Student: What is the starting design, and how does it sit on its target, a bacterial L-2-amino-thiazoline-4-carboxylic acid hydrolase?

The target sequence: MKLKNLLIKHSVQSVLAVSAWMARQERLNAMTEAFMNALARATIRSKRIREVDTLEALGTQWQRGFPSAKQVPITAVTADTVFAEIHTPCPLRGTGDVGACYRMMQFDREVVKKAGGQFVVLSSQATPGNNICRVAMRRQGADVSDLITAHQQ

The starting minibinder: MRRELRLLALVIKFNAPMFKFFMMYHKYATFKSSSSNSDDDEEKKKIKKPYKRFIKAFERFMEEALIELFELIDEL

Folding the sequences together gives this model.
């Protein structure tokens, strides 16, 4: 148990560090997307993420992609939107590089897509002053034009 | 079973292919950059298809490697 927890911690830290480094290299954008897609599909298989038909379940499926749901709490569920936060410290925190954040979030977009939804980042830790990411999820096909994304600001 | 040794073996097993993928990617990225100052769309088309195949091969390789890693971690 202690060894397993240590391996998980180091694996997560390594993935975040490599992903953040890659995502900041614009020349590597295609590799970043490919790596995040691969990570998402491996996670989908390992955590048995599946398509669901309620917003509450959509948020829960997304949380399954993280080691601890307490670090990625669901903060509200409205008629059409799941709101959540990512509290896990990110190597991009404070860098201003919201584009790199967008590229790393390909992982989340793929996981949520598998579950039957869409994933949007509303505010990013990459923005100086932000200690958490704020995110939103809606059903696949729902209008998201009212959700102002962090990378378009 | 010594899961730590299996994890190390997995890392070693994939190091050489990972180095090969990085060298191939650098080659395509460098060649694409050299061609970006050209209006020759035929040159860009000759690079685009092998590049896409390389990226897809990388993605498939990484997915398989990560699945094995996750299975080893779950067995610990």
């Amino acid at each position: 148990m202690k060894l397993k927890n240590l391996l998980i911690k180091h694996s997560v830290q390594s993935v975040l560090a490599v992903s953040a480094w890659m995502a900041r290299q614009e020349r590597l954008n295609a590799m970043t997307e490919a790596f995040m897609n691969a990570l998402a599909r491996a996670t989908i298989r390992s955590k048995r993420i599946r398509e669901v038909d309620t917003l509450e379940a959509l948020g829960t499926q997304w949380q399954r992609g993280f080691p601890s749901a307490k670090q990625v709490p669901i903060t509200a569920v409205t008629a059409d939107t799941v709101f959540a936060e990512i509290h896990t410290p990110c190597p991009l925190r404070g860098t201003g590089d919201v584009g790199a954040c967008y590229r790393m979030m390909q992982f989340d977009r793929e996981v949520v897509k598998k579950a039957g939804g869409q994933f949007v980042v509303l505010s990013s830790q990459a923005t100086p002053g932000n200690n958490i990411c704020r995110v939103a999820m809606r059903r696949q096909g729902a209008d998201v034009s009212d959700l102002i994304t962090a990378h378009q600001q | 079973m010594r899961r730590e040794l299996r994890l190390l073996a997995l890392v070693i097993k994939f190091n050489a292919p990972m180095f090969k993928f990085f060298m191939m990617y650098h080659k395509y990225a460098t060649f694409k950059s050299s061609s970006s100052n050209s209006d020759d769309d035929e040159e860009k088309k000759k690079i685009k298809k092998p590049y896409k195949r390389f990226i897809k091969a990388f993605e498939r390789f990484m997915e398989e490697a990560l699945i094995e890693l996750f299975e080893l971690i779950d067995e610990l």

Tutor: All structures and outcomes here are model predictions, untested by experiment. The 76-residue binder lays its second helix along the target's Ala30 to Ser46. Binder Ile55, Phe58, Met62, Leu66, Ile67 and Phe70 supply nonpolar packing, while Glu59 and Glu63 pair with target Arg41, and Glu71 with Arg45. The first helix reaches target Arg27, Leu28 and Met31, and the binder's tail rests near the target's N-terminus. Each round mutates the best design so far, the incumbent, and is judged against it.

Student: Round one is p.Ile67Leu. What does it do?

Tutor: Ile67 lies against target Ala42 and Arg45. The swap is predicted to be neutral, so the starting design stays. Leucine touches Arg45 and Ser46, and binder Glu63 and Glu64 gain salt bridges to Arg45. Either isomer seems to serve.

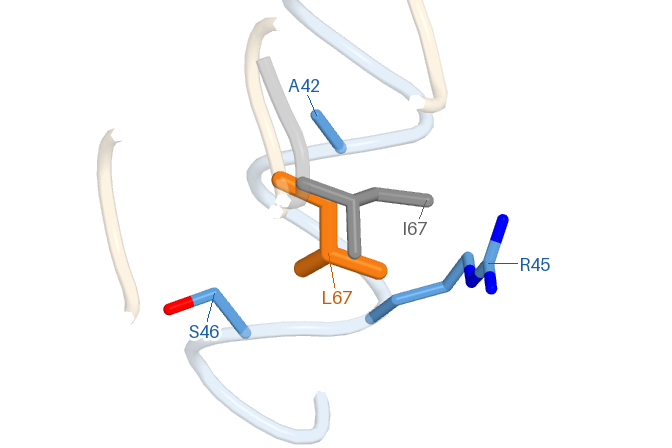
The p.Ile67Leu site by target Ala42, Arg45 and Ser46, with the old side chain gray, the new one orange and target residues blue. These views use one predicted model apiece and draw its polar contacts as dashes; only those that persist from model to model count as bonds in the text.

Student: And p.Leu66Phe + p.Ile67Leu?

Tutor: Leu66 sits on target Ala38 and Leu39, beside Ile67 on Ala42 and Arg45. This pair is predicted to improve binding and becomes the incumbent. Phe66 keeps leucine's partners and adds target Phe35, while Leu67 keeps isoleucine's. Since Leu67 alone made little difference, the gain probably comes from the ring covering more nonpolar surface.

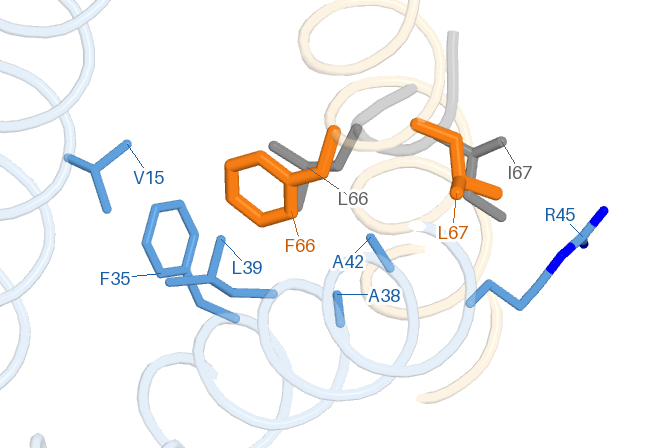
Mutations p.Leu66Phe + p.Ile67Leu among target Phe35, Ala38, Leu39, Ala42 and Arg45.

Student: What about p.Tyr25Leu, in the first helix?

Tutor: Tyr25 hydrogen-bonds to target Arg27 and packs against it and Leu28. With leucine, the design is predicted to bind about as well, and the incumbent stays. The hydrogen bond goes, but contacts with target Trp21 and Met31 may compensate.

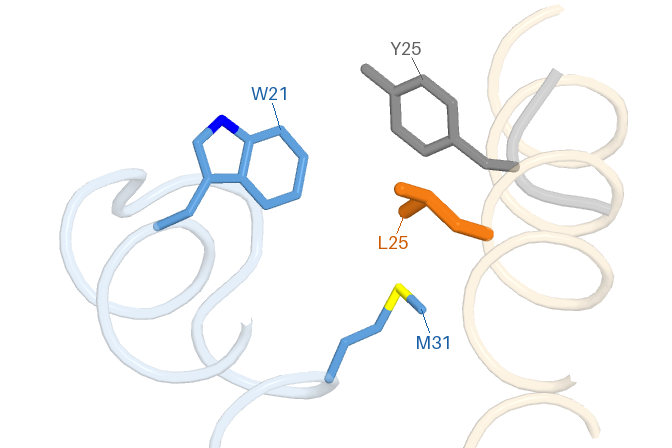
The p.Tyr25Leu site near target Trp21 and Met31, with the old binder laid onto the new pose.

Student: Suppose that tyrosine shrinks, with p.Tyr25Ser?

Tutor: That removes the ring lying on target Arg27 and Leu28. The model finds binding about equally likely, so tyrosine remains. Serine touches Met31, while binder Phe22 picks up target Trp21 and binder Ala29 meets Arg27. Neighbors may be making up for the ring.

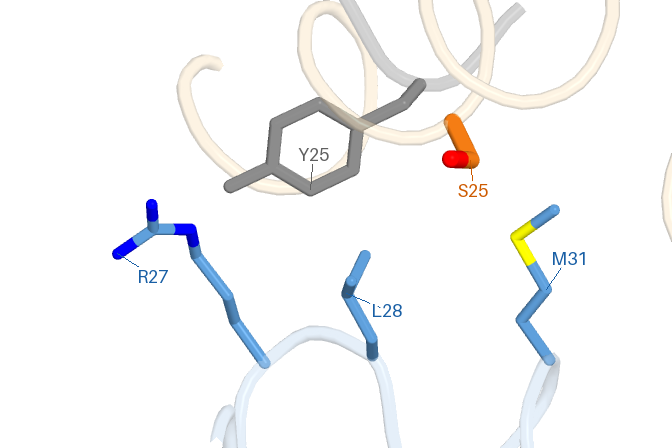
The p.Tyr25Ser site with target Arg27, Leu28 and Met31.

Student: How does p.Arg3Phe + p.Phe66Val fare?

Tutor: Arg3 has no stable partner, whereas Phe66 covers target Phe35, Ala38 and Leu39. The pair is predicted to bind worse and is dropped. Phe3 only grazes target Leu7, and Val66 touches Leu39 and Ala42, losing Phe35 and Ala38. Valine's shorter reach is a plausible cause, though the two mutations aren't separated.

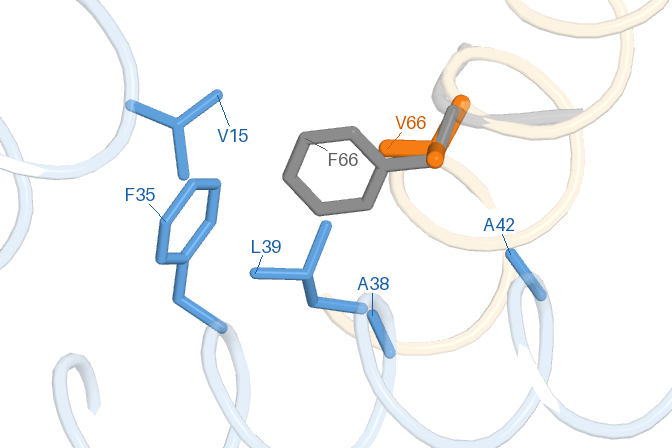
Mutation p.Phe66Val facing target Phe35, Ala38, Leu39 and Ala42.

Student: What happens with p.Glu59Met?

Tutor: Glu59 rests on target Ala34 and forms a salt bridge with Arg41. Methionine is predicted to impair binding and isn't kept. It touches Ala34, Asn37, Ala38 and Arg41, but cannot pair with a charge. A greasy side chain may suit this partly polar patch poorly.

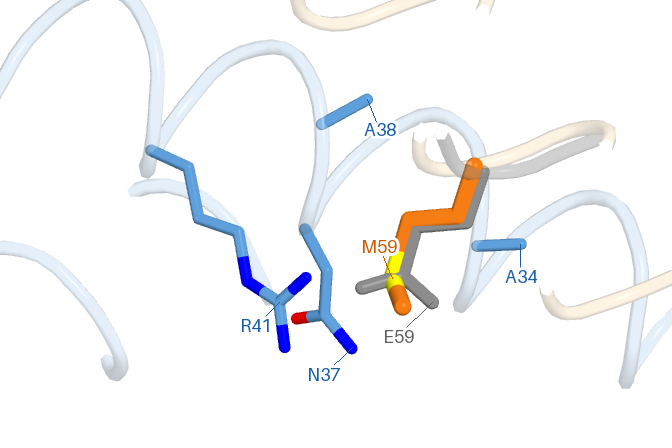
The p.Glu59Met site beside target Ala34, Asn37, Ala38 and Arg41.

Student: And p.Tyr25Gln?

Tutor: It again replaces the tyrosine contacting target Arg27 and Leu28. The predicted effect is neutral, leaving the incumbent in place. Glutamine hydrogen-bonds to the Arg27 backbone and packs against Leu28 and Met31. Nonpolar, small and polar replacements have all been tolerated, suggesting that this position is undemanding.

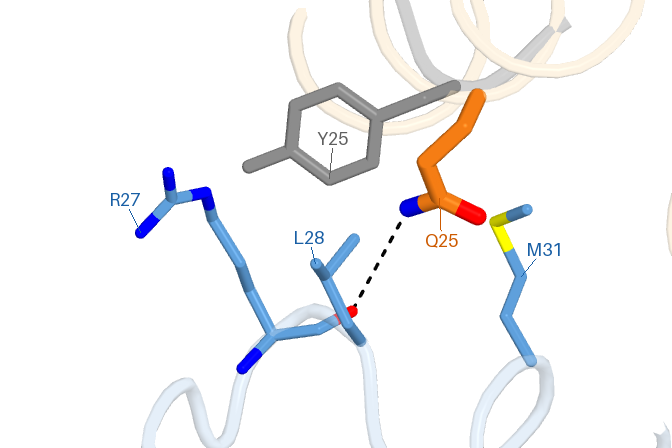
Mutation p.Tyr25Gln next to target Arg27, Leu28 and Met31.

Student: What does p.Glu63Trp bring?

Tutor: Glu63 lies over target Ala38 and pairs with Arg41. The mutant is far less likely to bind, by the model, and is discarded. No reliable pose emerges, so its contacts can't be read. Lost charge pairing and the bulk of the indole could both contribute.

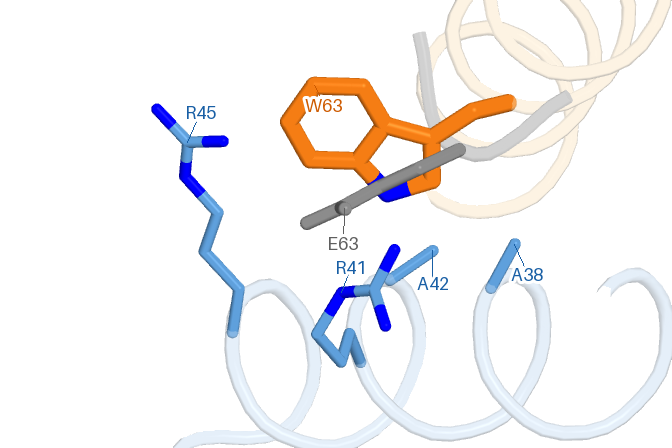
The p.Glu63Trp site with target Ala38, Arg41, Ala42 and Arg45.

Student: Next comes p.Ile55Lys + p.Ile73Met.

Tutor: Ile55 packs against target Ala30 and Met31, and Ile73 against target Leu7 and Ile8. Together the mutations are predicted to be deleterious, and neither is kept. Lys55 pairs with target Glu33 and touches Ala34, while Met73 merely brushes Ile8 and Val12. The binder shifts, and its Phe58 loses target Met31 and Phe35. A new salt bridge apparently doesn't repay the lost packing, but either mutation could be responsible.

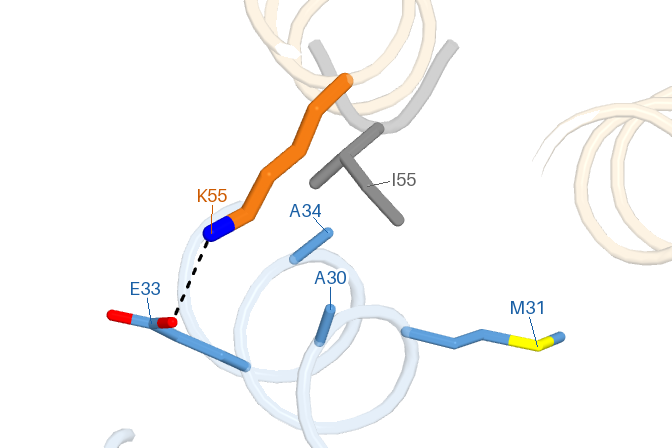
Mutation p.Ile55Lys near target Ala30, Met31, Glu33 and Ala34.

Student: And p.Leu67Tyr + p.Leu76Lys?

Tutor: Leu67 contacts target Ala42 and Arg45, and the terminal Leu76 contacts target Leu3 and Lys4. This design is predicted to bind worse, so both leucines stay. Tyr67 lies on Arg45 and Ser46, and Lys76 finds no lasting partner. The tail may suffer from bringing a positive charge near Lys4, though tyrosine could share the blame.

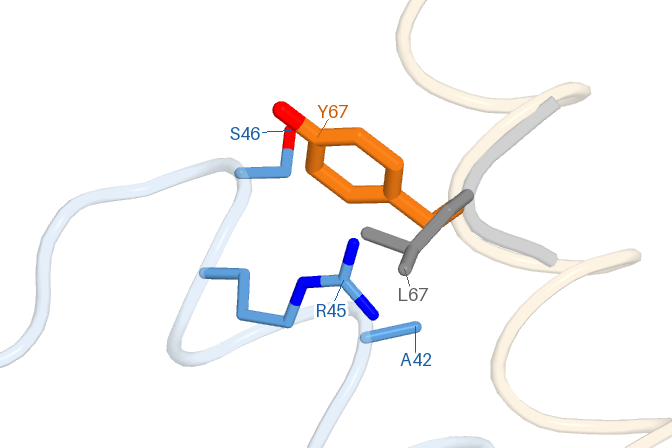
The p.Leu67Tyr site by target Ala42, Arg45 and Ser46.

Student: What of p.Phe21Ala + p.Glu59Gln?

Tutor: Phe21 touches target Met31, and Glu59 has its contacts with Ala34 and Arg41. Predicted binding is essentially unchanged, and the incumbent holds. Ala21 still reaches Met31, and Gln59 packs against Ala34, Asn37 and Ala38 without a salt bridge. That bridge looks dispensable, at least in this combination.

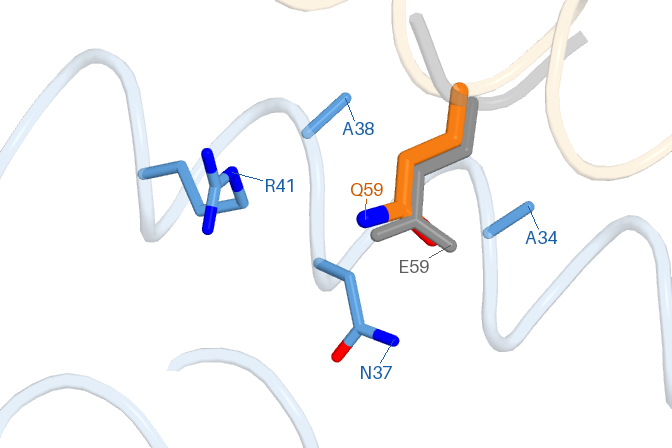
Mutation p.Glu59Gln alongside target Ala34, Asn37, Ala38 and Arg41.

Student: Then how about p.Glu59Leu?

Tutor: The same glutamate on target Ala34 and Arg41 is replaced. Leucine is predicted to impair binding severely and is rejected. The model cannot place the binder with confidence. Taken with methionine and glutamine, this suggests that nonpolar bulk is more troublesome here than loss of charge.

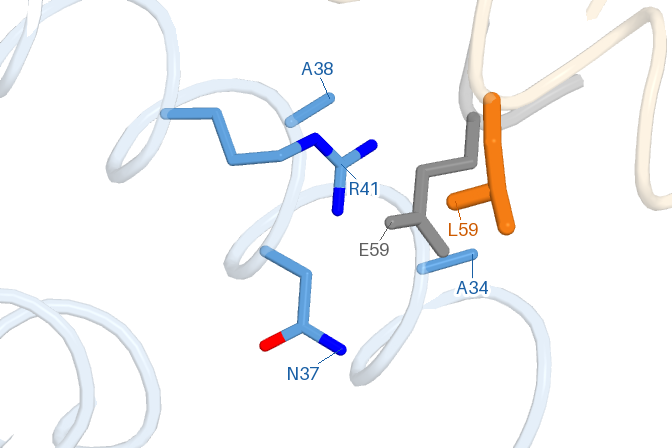
The p.Glu59Leu site with target Ala34, Asn37, Ala38 and Arg41.

Student: What follows from p.Phe54Thr + p.Ile73Gln?

Tutor: Phe54 makes no regular target contact, while Ile73 sits on target Leu7 and Ile8. By the model, this design is less likely to bind, and it is set aside. Thr54 also stays off the target, Gln73 keeps only Ile8, and the pose moves. Glutamine may suit that nonpolar patch poorly, or Phe54 may support the binder's own fold.

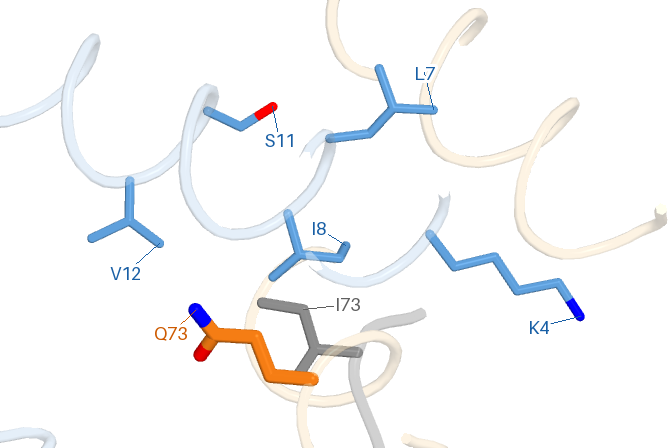
Mutation p.Ile73Gln near target Lys4, Leu7, Ile8, Ser11 and Val12.

Student: And p.Arg3Leu + p.Glu59Gly?

Tutor: Arg3 lacks a steady partner, and Glu59 lies on target Ala34 and Arg41. The combination is predicted to be neutral and isn't carried forward. The binder's new Leu3 meets the target's Leu3, while Gly59 hardly reaches Ala34, Ala38 and Arg41. Unless the leucine masks a loss, having no side chain at 59 seems preferable to having a large greasy one.

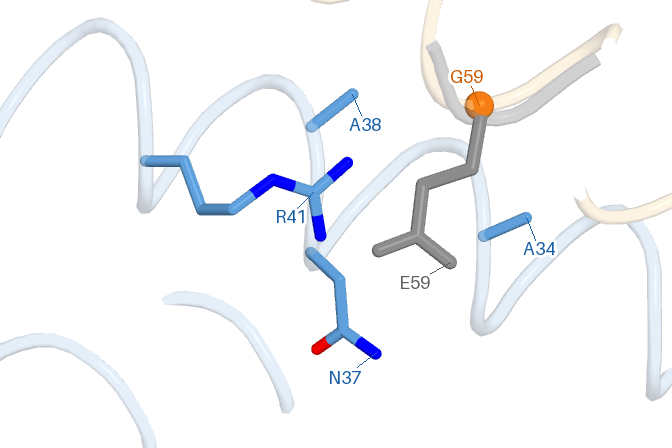
The p.Glu59Gly site opposite target Ala34, Asn37, Ala38 and Arg41.

Student: Does p.Glu64Asp change anything?

Tutor: In the incumbent, Glu64 has no persistent target contact. The mutant is predicted to bind much the same, so glutamate stays. Aspartate makes no contact either, and it preserves the charge, which probably explains the indifference.

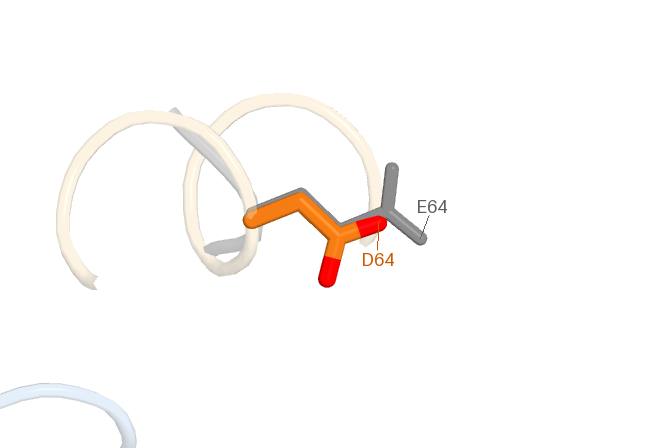
The p.Glu64Asp site, with no target residue close enough to draw.

Student: What about p.Leu69Asn?

Tutor: Leu69 only skims target Ser11. Asparagine is predicted to be strongly deleterious and is dropped. It has no steady contact, the binder shifts, and binder Ile73 and Leu76 lose target Ile8 and Lys4. The original contact is too slight to explain this. Perhaps leucine steadies the binder's helix, which asparagine is poorly suited to do.

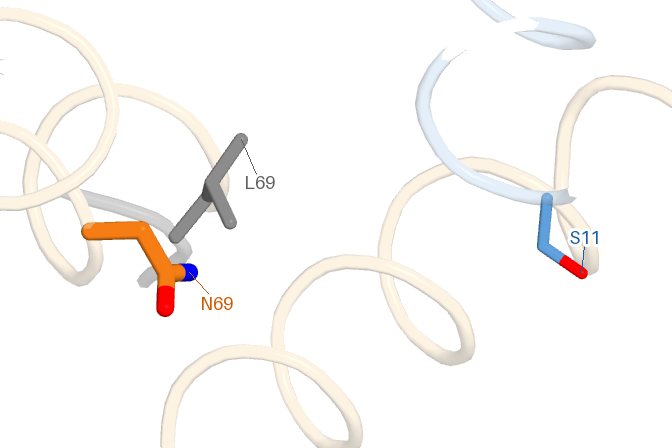
Mutation p.Leu69Asn near target Ser11.

Student: And p.Phe66Met?

Tutor: Phe66 spans target Phe35, Ala38 and Leu39. With methionine, the design is predicted to bind worse, so phenylalanine stays. Met66 retains only Leu39. Like leucine and valine, it misses Phe35, supporting the idea that this spot favors a broad aromatic ring.

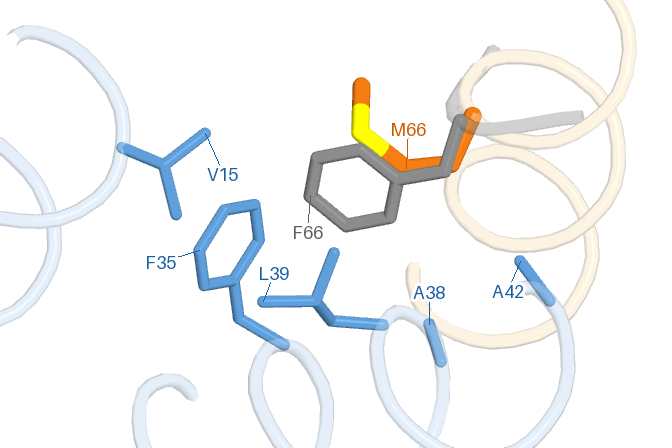
The p.Phe66Met site facing target Phe35, Ala38 and Leu39.

Student: How does p.Ala29Gln turn out?

Tutor: Ala29, in the first helix, has no stable contact with the target. The mutant is more likely to bind, by the model, and becomes the incumbent. Gln29 makes no steady contact either, but binder Phe21 gains target Trp21, and binder Phe22 gains target Val18. The benefit may be indirect, through the seating of this helix.

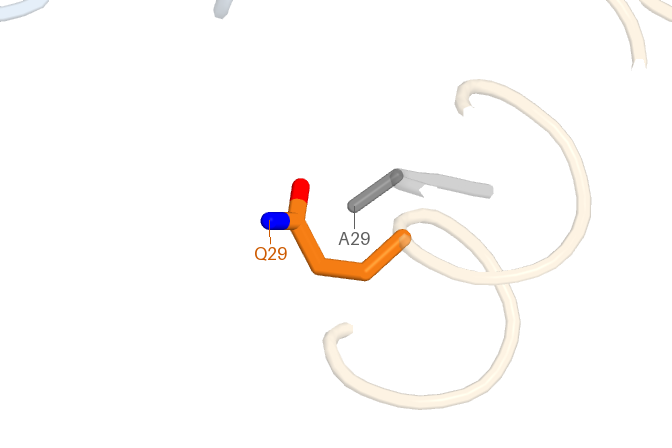
The p.Ala29Gln site, with the old binder laid onto the new pose and no target residue near enough to draw.

Student: And p.Ser33Glu, further along that helix?

Tutor: Ser33 likewise has no steady target partner. Glutamate is predicted to make binding much worse and isn't kept. It finds no partner itself, yet the pose shifts. Despite some new contacts elsewhere, binder Leu7 loses target Leu3, and binder Leu10 and Phe14 lose target Leu7. Why this mutation moves the binder is unclear from the contacts.

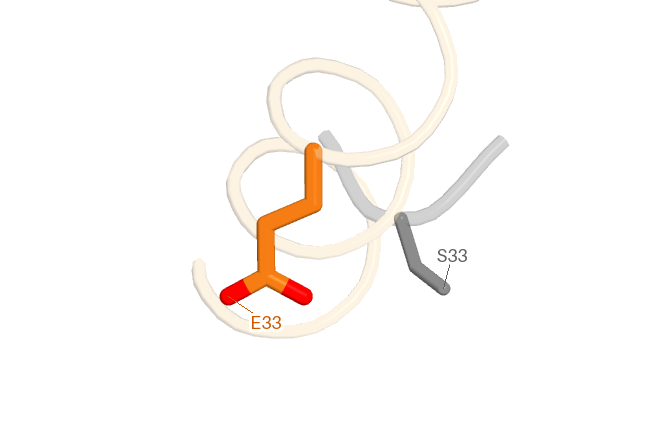
The p.Ser33Glu site, with the old binder laid onto the new pose and no target residue within drawing range.

Student: Which design comes out best overall?

Tutor: The one carrying p.Ala29Gln + p.Leu66Phe + p.Ile67Leu. It is predicted to bind far better than the start, with a confidently modelled interface.

Its sequence: MRRELRLLALVIKFNAPMFKFFMMYHKYQTFKSSSSNSDDDEEKKKIKKPYKRFIKAFERFMEEAFLELFELIDEL

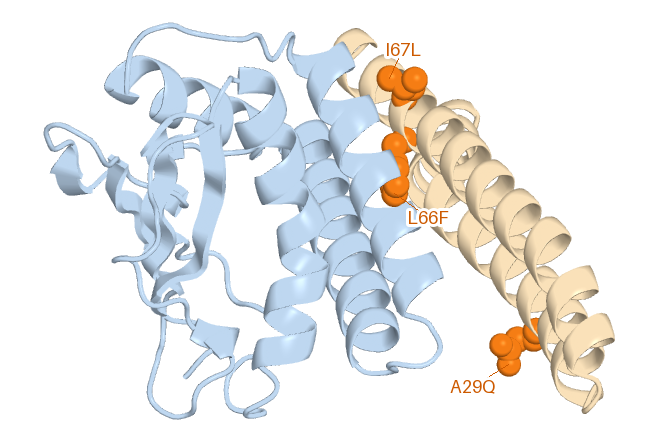
The whole final complex, with the target pale blue, the binder pale orange and side chains that differ from the start as orange spheres.

Student: So what does this target want from a binder?

Tutor: The predictions favor a nonpolar helical face along target Ala30 to Ser46, made of binder Ile55, Phe58, Met62, Phe66, Leu67 and Phe70. The clearest preference is an aromatic ring at 66 that reaches target Phe35, while 67 accepts leucine or isoleucine. The first helix adds packing, with binder Met18 and Phe21 around target Val18 and Phe35. Position 25 is permissive, and glutamine is favored over alanine at 29.

Beside target Arg41, the model favors keeping Glu63 and accepts glutamate at 59, or glutamine or glycine in the combinations tried. It disfavors methionine or leucine at 59 and tryptophan at 63. Nonpolar Ile55, Ile73 and Leu76 look worth keeping, though they were only changed in pairs. Finally, the predictions argue against asparagine at 69 and glutamate at 33: residues with little or no target contact can still unsettle the whole pose.